Substitutions in an antibody Fv against a PTS EIIB type-3 domain

The target was a PTS EIIB type-3 domain-containing protein from the Terrabacteria group: MSTSLLVEKMQRAANEKGIDVHIWAVNANEISEQVKKADVVLLGPQARYARDQIMKFVGDTPCELISMRDYGMMDGESVLEHALSLIQ

The starting design was an antibody Fv: VH: QVKLVESGGGVVQPGRSLRLSCEASGFTVGDYGMHWVRQAPGKGLEWVAVIMRKVDYTYYADSVKGRFTISRDNSKNTVFMQMDSLRAEDTAVYYCHRSFGGSPLTYDYWGQGTLVTVSS VL: DIQMTQSPSTLSASVGDRVTITCRASQSIYNFLAWYQQKAGKAPKLLIYKASRLSSGVPSRFSGSGSETDFTLTISSLQPDDVATYYCQQILIAPRTFGQGTKVEIK

Predicted complex (target, then binder):
Amino acid sequence: MSTSLLVEKMQRAANEKGIDVHIWAVNANEISEQVKKADVVLLGPQARYARDQIMKFVGDTPCELISMRDYGMMDGESVLEHALSLIQ
Amino acid sequence: QVKLVESGGGVVQPGRSLRLSCEASGFTVGDYGMHWVRQAPGKGLEWVAVIMRKVDYTYYADSVKGRFTISRDNSKNTVFMQMDSLRAEDTAVYYCHRSFGGSPLTYDYWGQGTLVTVSS
Amino acid sequence: DIQMTQSPSTLSASVGDRVTITCRASQSIYNFLAWYQQKAGKAPKLLIYKASRLSSGVPSRFSGSGSETDFTLTISSLQPDDVATYYCQQILIAPRTFGQGTKVEIK
Repeated sequence: MSTSLLVEKMQRAANEKGIDVHIWAVNANEISEQVKKADVVLLGPQARYARDQIMKFVGDTPCELISMRDYGMMDGESVLEHALSLIQ
Repeated sequence: QVKLVESGGGVVQPGRSLRLSCEASGFTVGDYGMHWVRQAPGKGLEWVAVIMRKVDYTYYADSVKGRFTISRDNSKNTVFMQMDSLRAEDTAVYYCHRSFGGSPLTYDYWGQGTLVTVSS
Repeated sequence: DIQMTQSPSTLSASVGDRVTITCRASQSIYNFLAWYQQKAGKAPKLLIYKASRLSSGVPSRFSGSGSETDFTLTISSLQPDDVATYYCQQILIAPRTFGQGTKVEIK
């Protein structure tokens, strides 16, 4: 529910800036397959305690937790900007 | 399976209008950013316009702002570009392009191009 | 707008030579850069996306490198079929500007 809303707000922010990116949510069980397609992986705060396990599947792809503040505010723009800053 | 077909090009006098169409098959146009790219005879590629995926935000190159309008009709799976106040420098082959940018897909798709000639 | 400066404008090399084409962005585009090949009378063809990822069906002699502002397309051993014009394009943000192109010829 709230992850889908954050994805929508991030995509809206991208569209408003003219940034053509694809943002999608996946379950933790799908990460090993889906990370192959991703430039950045962002974890919701609820994944904090599973971070080490998830990092095993991410490899060299940048991966970070979304801040509690940005997630709680559903601040799609701030989350998008941070994600872009992680791309190497 | 994915196919883009442009139409609507032709020879027109300066100041007149044309409407280009790009009919898509094999995918839904609303799910992707759809672009127009043009190439004047003997010149390089110039990006012209985009209509963004999902929400109809549009962006234009400075050279066409205020004169060209990109739009989308999902019921016809078609992207349009209305070209008003045409100038000689708008003479080009116009390509419809579904870019992979912002998508996990490894392919992009181009139409065959449609020629627009603006001359007296 | 992000300007893309491509060099050289033309390049003449022998079959088997290593060929390098460069593209510089006026500001960071991270890895959001594509390389295209265009042969006369045809639509462009994607070679490289996301700076370094080879598109399906593209010969392995093509490679891309770079990030941020400086990018390179390399042809490890030039073949006659590689005679074409090559373009870079930033694909991060509209307007998605192209470089001016590099025409590659065989001596």

The site centred on the target's Gly18–His22 loop, with Asn15 and Glu16 in the preceding helix, Lys37 and Asp39 nearby, and Leu84 and Ile87 at the C-terminal end. Binder residues are marked VH or VL, unmarked residues belong to the target, and numbering is sequential along each chain. All structures and effects on binding were computed, not measured. The starting Fv was the first working design, and each variant was built on and compared with the working design of the moment.

1. For the VH Met52Leu, VL Ile91Thr variant, predicted binding was weaker. VH Met52, in CDR-H2, had lain against Asn15, Gly18 and Asp20, while VL Ile91, in CDR-L3, only grazed Asp20. The variant could not be placed reliably, so the cause remained unclear.

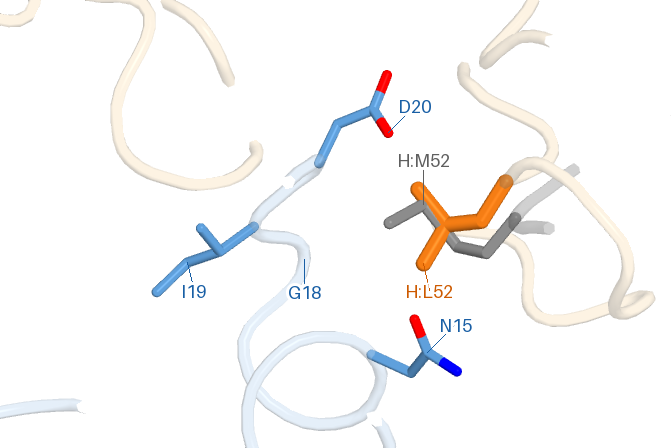
VH Met52Leu beside Asn15, Gly18, Ile19 and Asp20, with the old side chain gray, the new one orange and target residues blue. Dashes in these pictures mark polar contacts in a single prediction; some don't hold up in repeat predictions, and the text doesn't count them.

2. VL Asn31Arg with VL Ile93Lys was computed to be favorable for binding. In CDR-L1, the longer arginine exchanged a contact with Ile87 for one with Gln88, whose backbone also gained a hydrogen bond from VL Arg53. The lysine only brushed Lys17–Ile19, where isoleucine had packed against Ile19. Firmer contact at the C-terminus may have outweighed CDR-H2 contacts lost at Asn15 and Glu16. This became the working design.

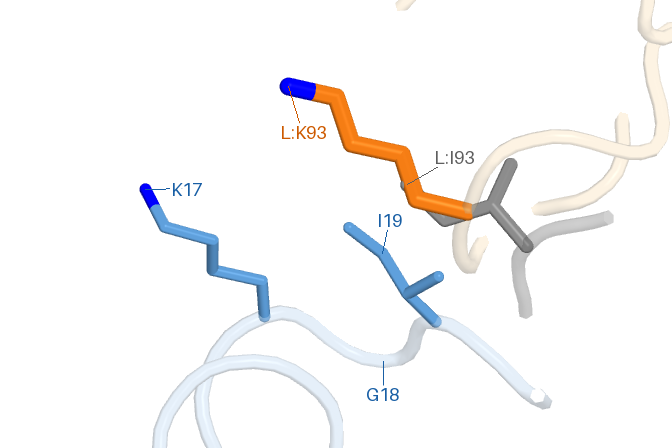
VL Ile93Lys beside Lys17, Gly18 and Ile19.

3. VH Met52Trp with VH Phe100Gly weakened predicted binding. Tryptophan covered Gly18, Ile19 and Asp20 as methionine had, and neither residue at VH 100, in CDR-H3, held a lasting target contact. The contacts did not explain the loss, although glycine may have made that loop more flexible.

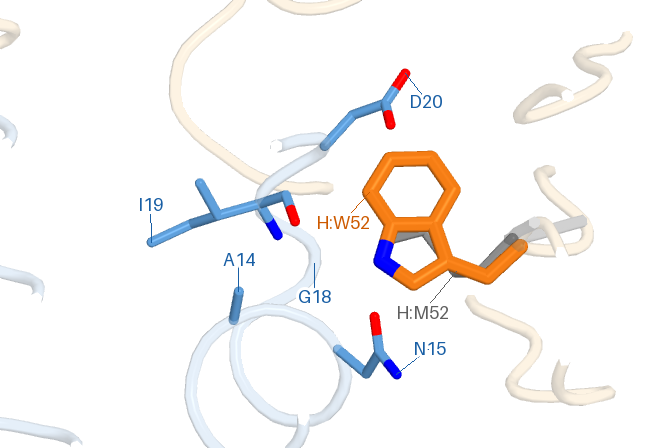
VH Met52Trp beside Ala14, Asn15, Gly18, Ile19 and Asp20.

4. Grafting VL Tyr30Ile and VL Phe32Leu onto the working design loosened its modelled grip. The smaller side chains covered less of the C-terminal helix: VL 30 kept Leu84 but lost Ser85, and VL 32 kept Ile87 but lost Leu84. VL Arg53 also lost its bonds to Asp39 and Gln88. Gains elsewhere, including a hydrogen bond from VH His35 to Asp20, apparently did not compensate.

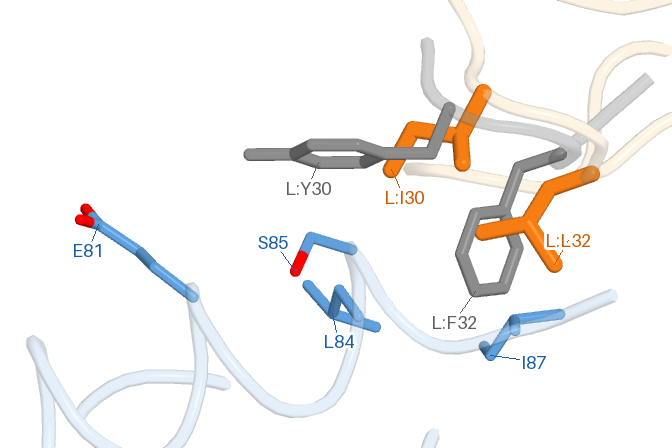
VL Tyr30Ile and VL Phe32Leu beside Glu81, Leu84, Ser85 and Ile87.

5. Introducing VH Met52Trp and VH Tyr59Ala gave much looser predicted binding, with no dependable pose. VH Tyr59 had rested on Gly18 and hydrogen-bonded to the backbone of Asn15, Glu16 and Gly18, at the helix end. Alanine has neither the reach nor the hydroxyl for this. The same tryptophan accompanied a smaller loss in variant 3, which cast suspicion on removing the tyrosine.

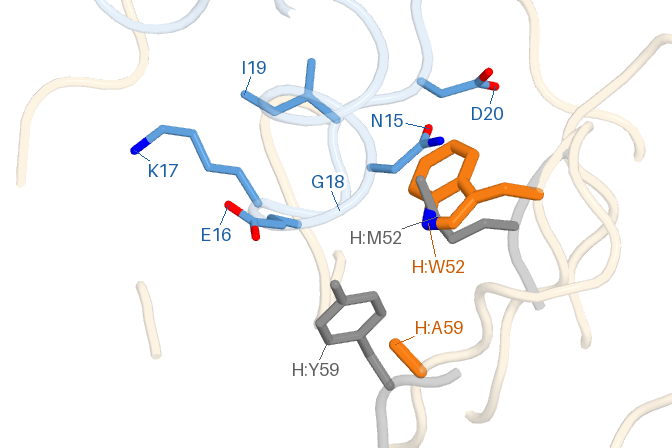
VH Met52Trp and VH Tyr59Ala beside the Asn15–Asp20 segment.

6. For the VH Arg53Gln, VH Tyr57Gln, VL Tyr30Leu variant, binding was expected to be weaker. The original residues had packed, respectively, against His22, against Asn15 and Glu16, and against Leu84 and Ser85. Removing broad side chains across the site may have cost too much contact surface, but the pose was too uncertain to tell.

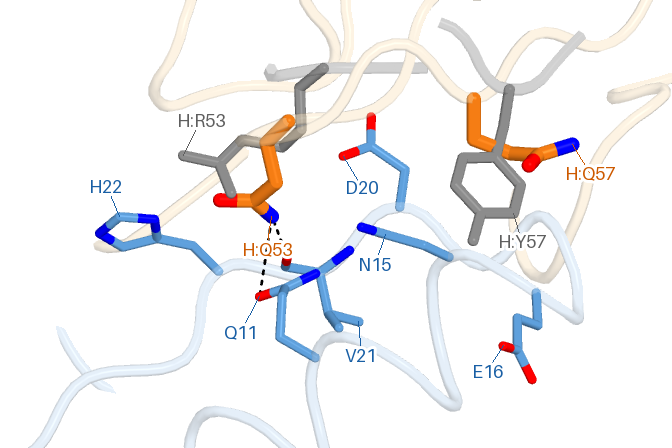
VH Arg53Gln and VH Tyr57Gln beside Gln11, Asn15, Glu16, Asp20, Val21 and His22.

7. The combination of VH Met52Leu, VH Gly102Asn and VL Ala94Ser was predicted to be unfavorable. Leucine merely skimmed Asn15 and Asp20, where methionine had covered Gly18–Asp20. VH Asn102 kept only a faint contact with Asp39, losing glycine's equally faint ones with Asp20 and His22. VL Ser94 preserved the backbone hydrogen bond to Gly18. Thinner packing on the central loop was a possible cause.

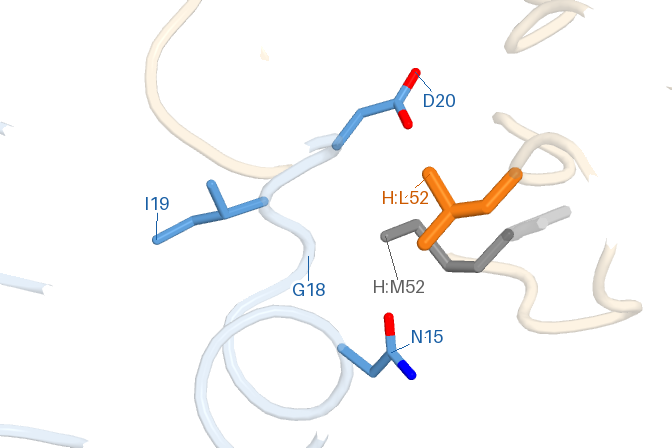
VH Met52Leu beside Asn15, Gly18, Ile19 and Asp20.

8. VH Gly33Ile with VH Ser103Pro greatly weakened computed binding and left no credible pose. VH Gly33, in CDR-H1, had sat just within reach of Asp20, and VH Ser103, in CDR-H3, near His22 and Lys37–Asp39. Isoleucine may have crowded the aspartate, or proline, which is rigid and lacks a backbone NH, may have distorted CDR-H3.

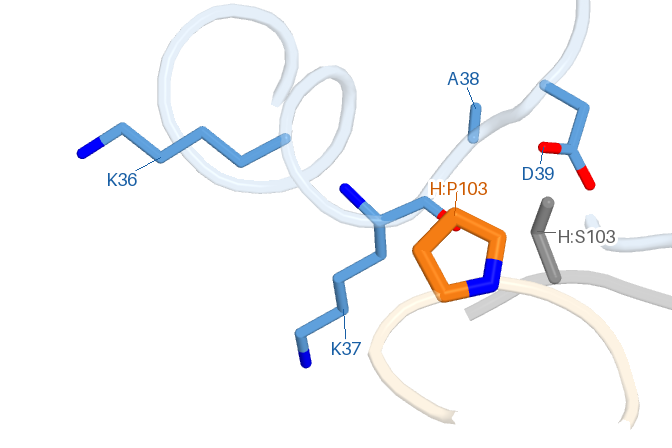
VH Ser103Pro beside Lys36, Lys37, Ala38 and Asp39.

9. Grafting on VL Arg31Lys, VL Phe32Arg and VL Leu92Glu greatly loosened the predicted grip, and placement was unreliable. VL Arg31 had contacted Gln88, VL Phe32 had packed against Leu84 and Ile87, and VL Leu92 had bordered Gly18–Asp20 and Leu84. New charges probably suited this largely hydrophobic patch poorly, and Asp20 may have repelled the glutamate.

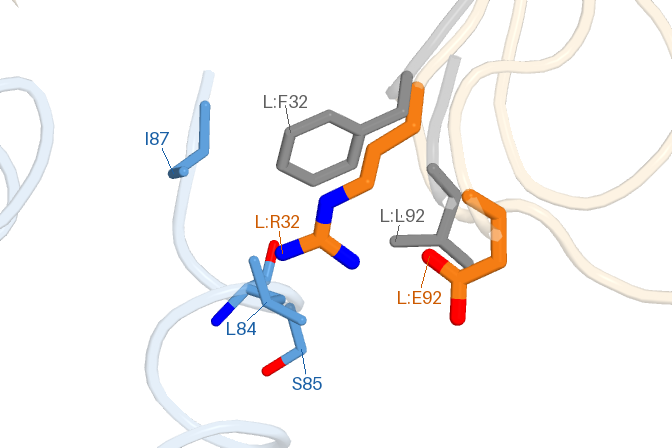
VL Phe32Arg and VL Leu92Glu, laid onto the earlier design's pose, beside Leu84, Ser85 and Ile87.

10. Introducing VH Met52Leu, VH Ser103Gly and VL Phe32Leu gave tighter modelled binding. VH Leu52 packed against Asn15 and Asp20 instead of Gly18–Asp20, and VL Leu32 kept Ile87 but not Leu84. VH Gly103 touched the target only lightly, but VH Pro104 gained Lys36, while VL Arg53 lost its salt bridge to Asp39. Both leucines had appeared in weaker variants, so glycine may have helped by letting CDR-H3 settle, though it was never tested alone. This became the working design.

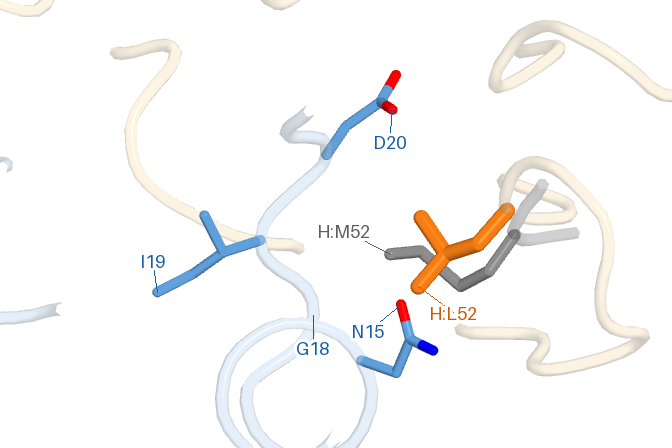
VH Met52Leu beside Asn15, Gly18, Ile19 and Asp20.

11. For the VH Arg53Gln, VL Lys50Arg variant, predicted binding was weaker. Glutamine traded packing against His22 for a hydrogen bond to the Val21 backbone. In CDR-L2, arginine kept lysine's salt bridge to Asp39 and contact with Ile87, and also packed against Asp39. However, VH Pro104 came away from Lys36 and Lys37, suggesting that local gains had been offset by lost packing.

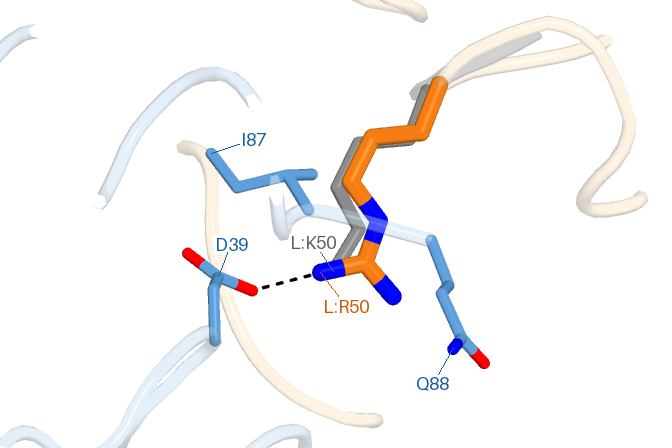
VL Lys50Arg beside Asp39, Ile87 and Gln88.

12. VH Arg53Gln with VH Tyr107Lys was computed to be unfavorable. Glutamine again exchanged His22 for the Val21 backbone, and VH 107, in CDR-H3, had no stable target contact before or after. VL Arg53 regained its salt bridge to Asp39, but VH Pro104 lost Lys36. The recurring loss suggested that glutamine was a poor substitute for the longer, charged arginine.

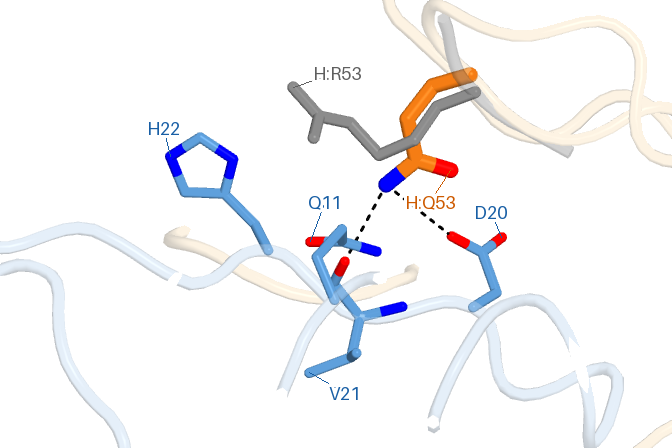
VH Arg53Gln beside Gln11, Asp20, Val21 and His22.

13. VH Ser99Pro with VL Arg96Tyr improved predicted binding. VL Arg96, salt-bridged to Asp20 in the starting design, had by now only a marginal contact with it, whereas tyrosine hydrogen-bonded to the backbone of Gly18 and Asp20. Asp20 also gained a salt bridge and packing from VH Arg53 and a hydrogen bond from the VH Gly33 backbone, although VH Pro104 lost Lys36. VH 99 made no steady target contact either way, but proline may have stiffened CDR-H3. The pair entered the working design together.

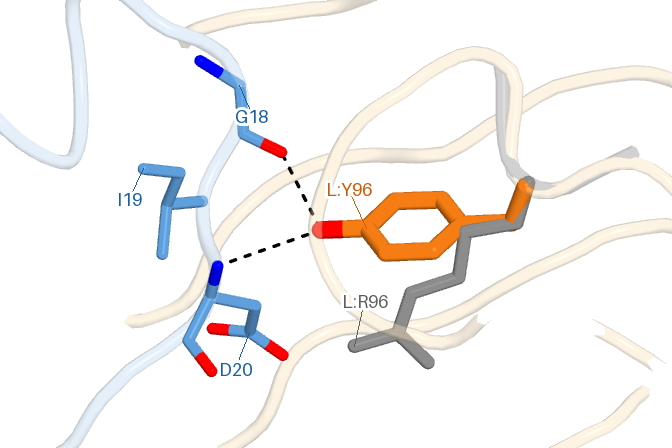
VL Arg96Tyr beside Gly18, Ile19 and Asp20.

14. Grafting on VH Leu52Ile and VH Tyr57Phe loosened the modelled grip. The β-branched isoleucine kept Asp20 but lost Asn15 and Gly18, and phenylalanine, lacking the hydroxyl, kept Asn15 but lost Glu16. VH Tyr59 lost its hydrogen bonds to Glu16 and Gly18, and VL Arg31 left Gln88. Even these conservative substitutions seemed to unsettle CDR-H2 at the helix end.

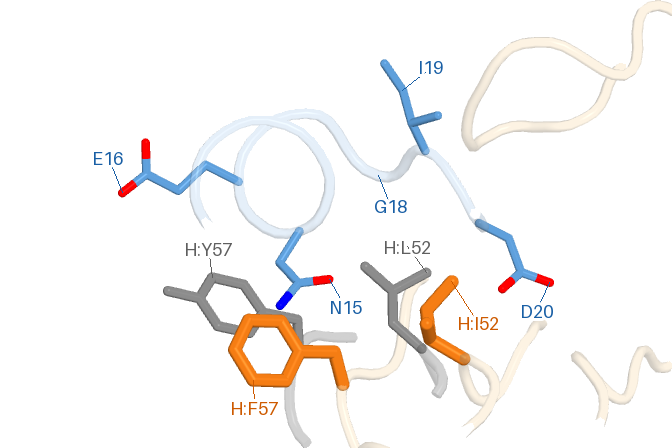
VH Leu52Ile and VH Tyr57Phe beside Asn15, Glu16, Gly18, Ile19 and Asp20.

15. Introducing VH Arg53Gln, VH Lys54Gly and VH Tyr107Lys gave much looser predicted binding. Glutamine reached Gln11, Asn15 and the Val21 backbone, but gave up arginine's salt bridge to Asp20 and packing along Asp20–His22. VH 54 and VH 107 stayed without lasting target contacts. Despite some new contacts, the links from VH Gly103 to Asp39, VH Pro104 to Lys37 and VL Tyr30 to Glu81 disappeared. The arginine's new role at Asp20 may explain why this loss exceeded that in variant 12.

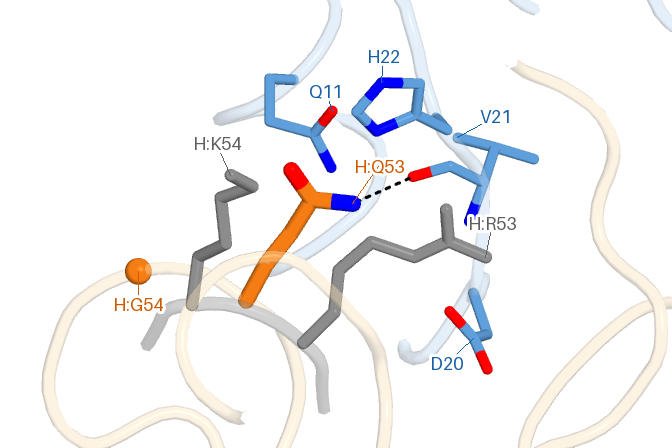
VH Arg53Gln and VH Lys54Gly beside Gln11, Asp20, Val21 and His22.

Variant 13 was the best design overall, carrying VH Met52Leu, Ser99Pro and Ser103Gly, and VL Asn31Arg, Phe32Leu, Ile93Lys and Arg96Tyr. Its predicted binding was far better than that of the starting design, although the modelled interface was only moderately certain.

Its sequence was: VH: QVKLVESGGGVVQPGRSLRLSCEASGFTVGDYGMHWVRQAPGKGLEWVAVILRKVDYTYYADSVKGRFTISRDNSKNTVFMQMDSLRAEDTAVYYCHRPFGGGPLTYDYWGQGTLVTVSS VL: DIQMTQSPSTLSASVGDRVTITCRASQSIYRLLAWYQQKAGKAPKLLIYKASRLSSGVPSRFSGSGSETDFTLTISSLQPDDVATYYCQQILKAPYTFGQGTKVEIK

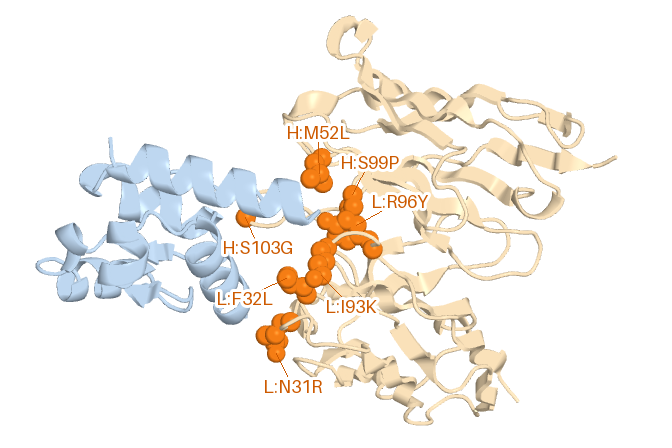
The final complex, with the target pale blue, the binder pale orange and side chains that differ from the start shown as orange spheres.

The predictions favored a binder that engaged the Asn15–His22 segment with both chains: tyrosines at VH 59 and VL 96 bonding to its backbone, arginine at VH 53 pairing with Asp20, and leucine and tyrosine packing at VH 52 and VH 57. Glycines at VH 33 and VH 103 allowed close backbone approaches to Asp20 and Asp39, while VH Pro104 rested on Lys37 and VL Lys50 paired with Asp39. At the target's C-terminal end, they favored tyrosine at VL 30, arginine at VL 31 and a hydrophobic side chain at VL 32. Because substitutions always came in groups, these preferences remained inferences. The changes to avoid, on the same evidence, were glutamine at VH 53, tryptophan at VH 52, loss of the contacting tyrosines, bulk or rigidity at the two glycine positions, and new charges beside Leu84 and Ile87.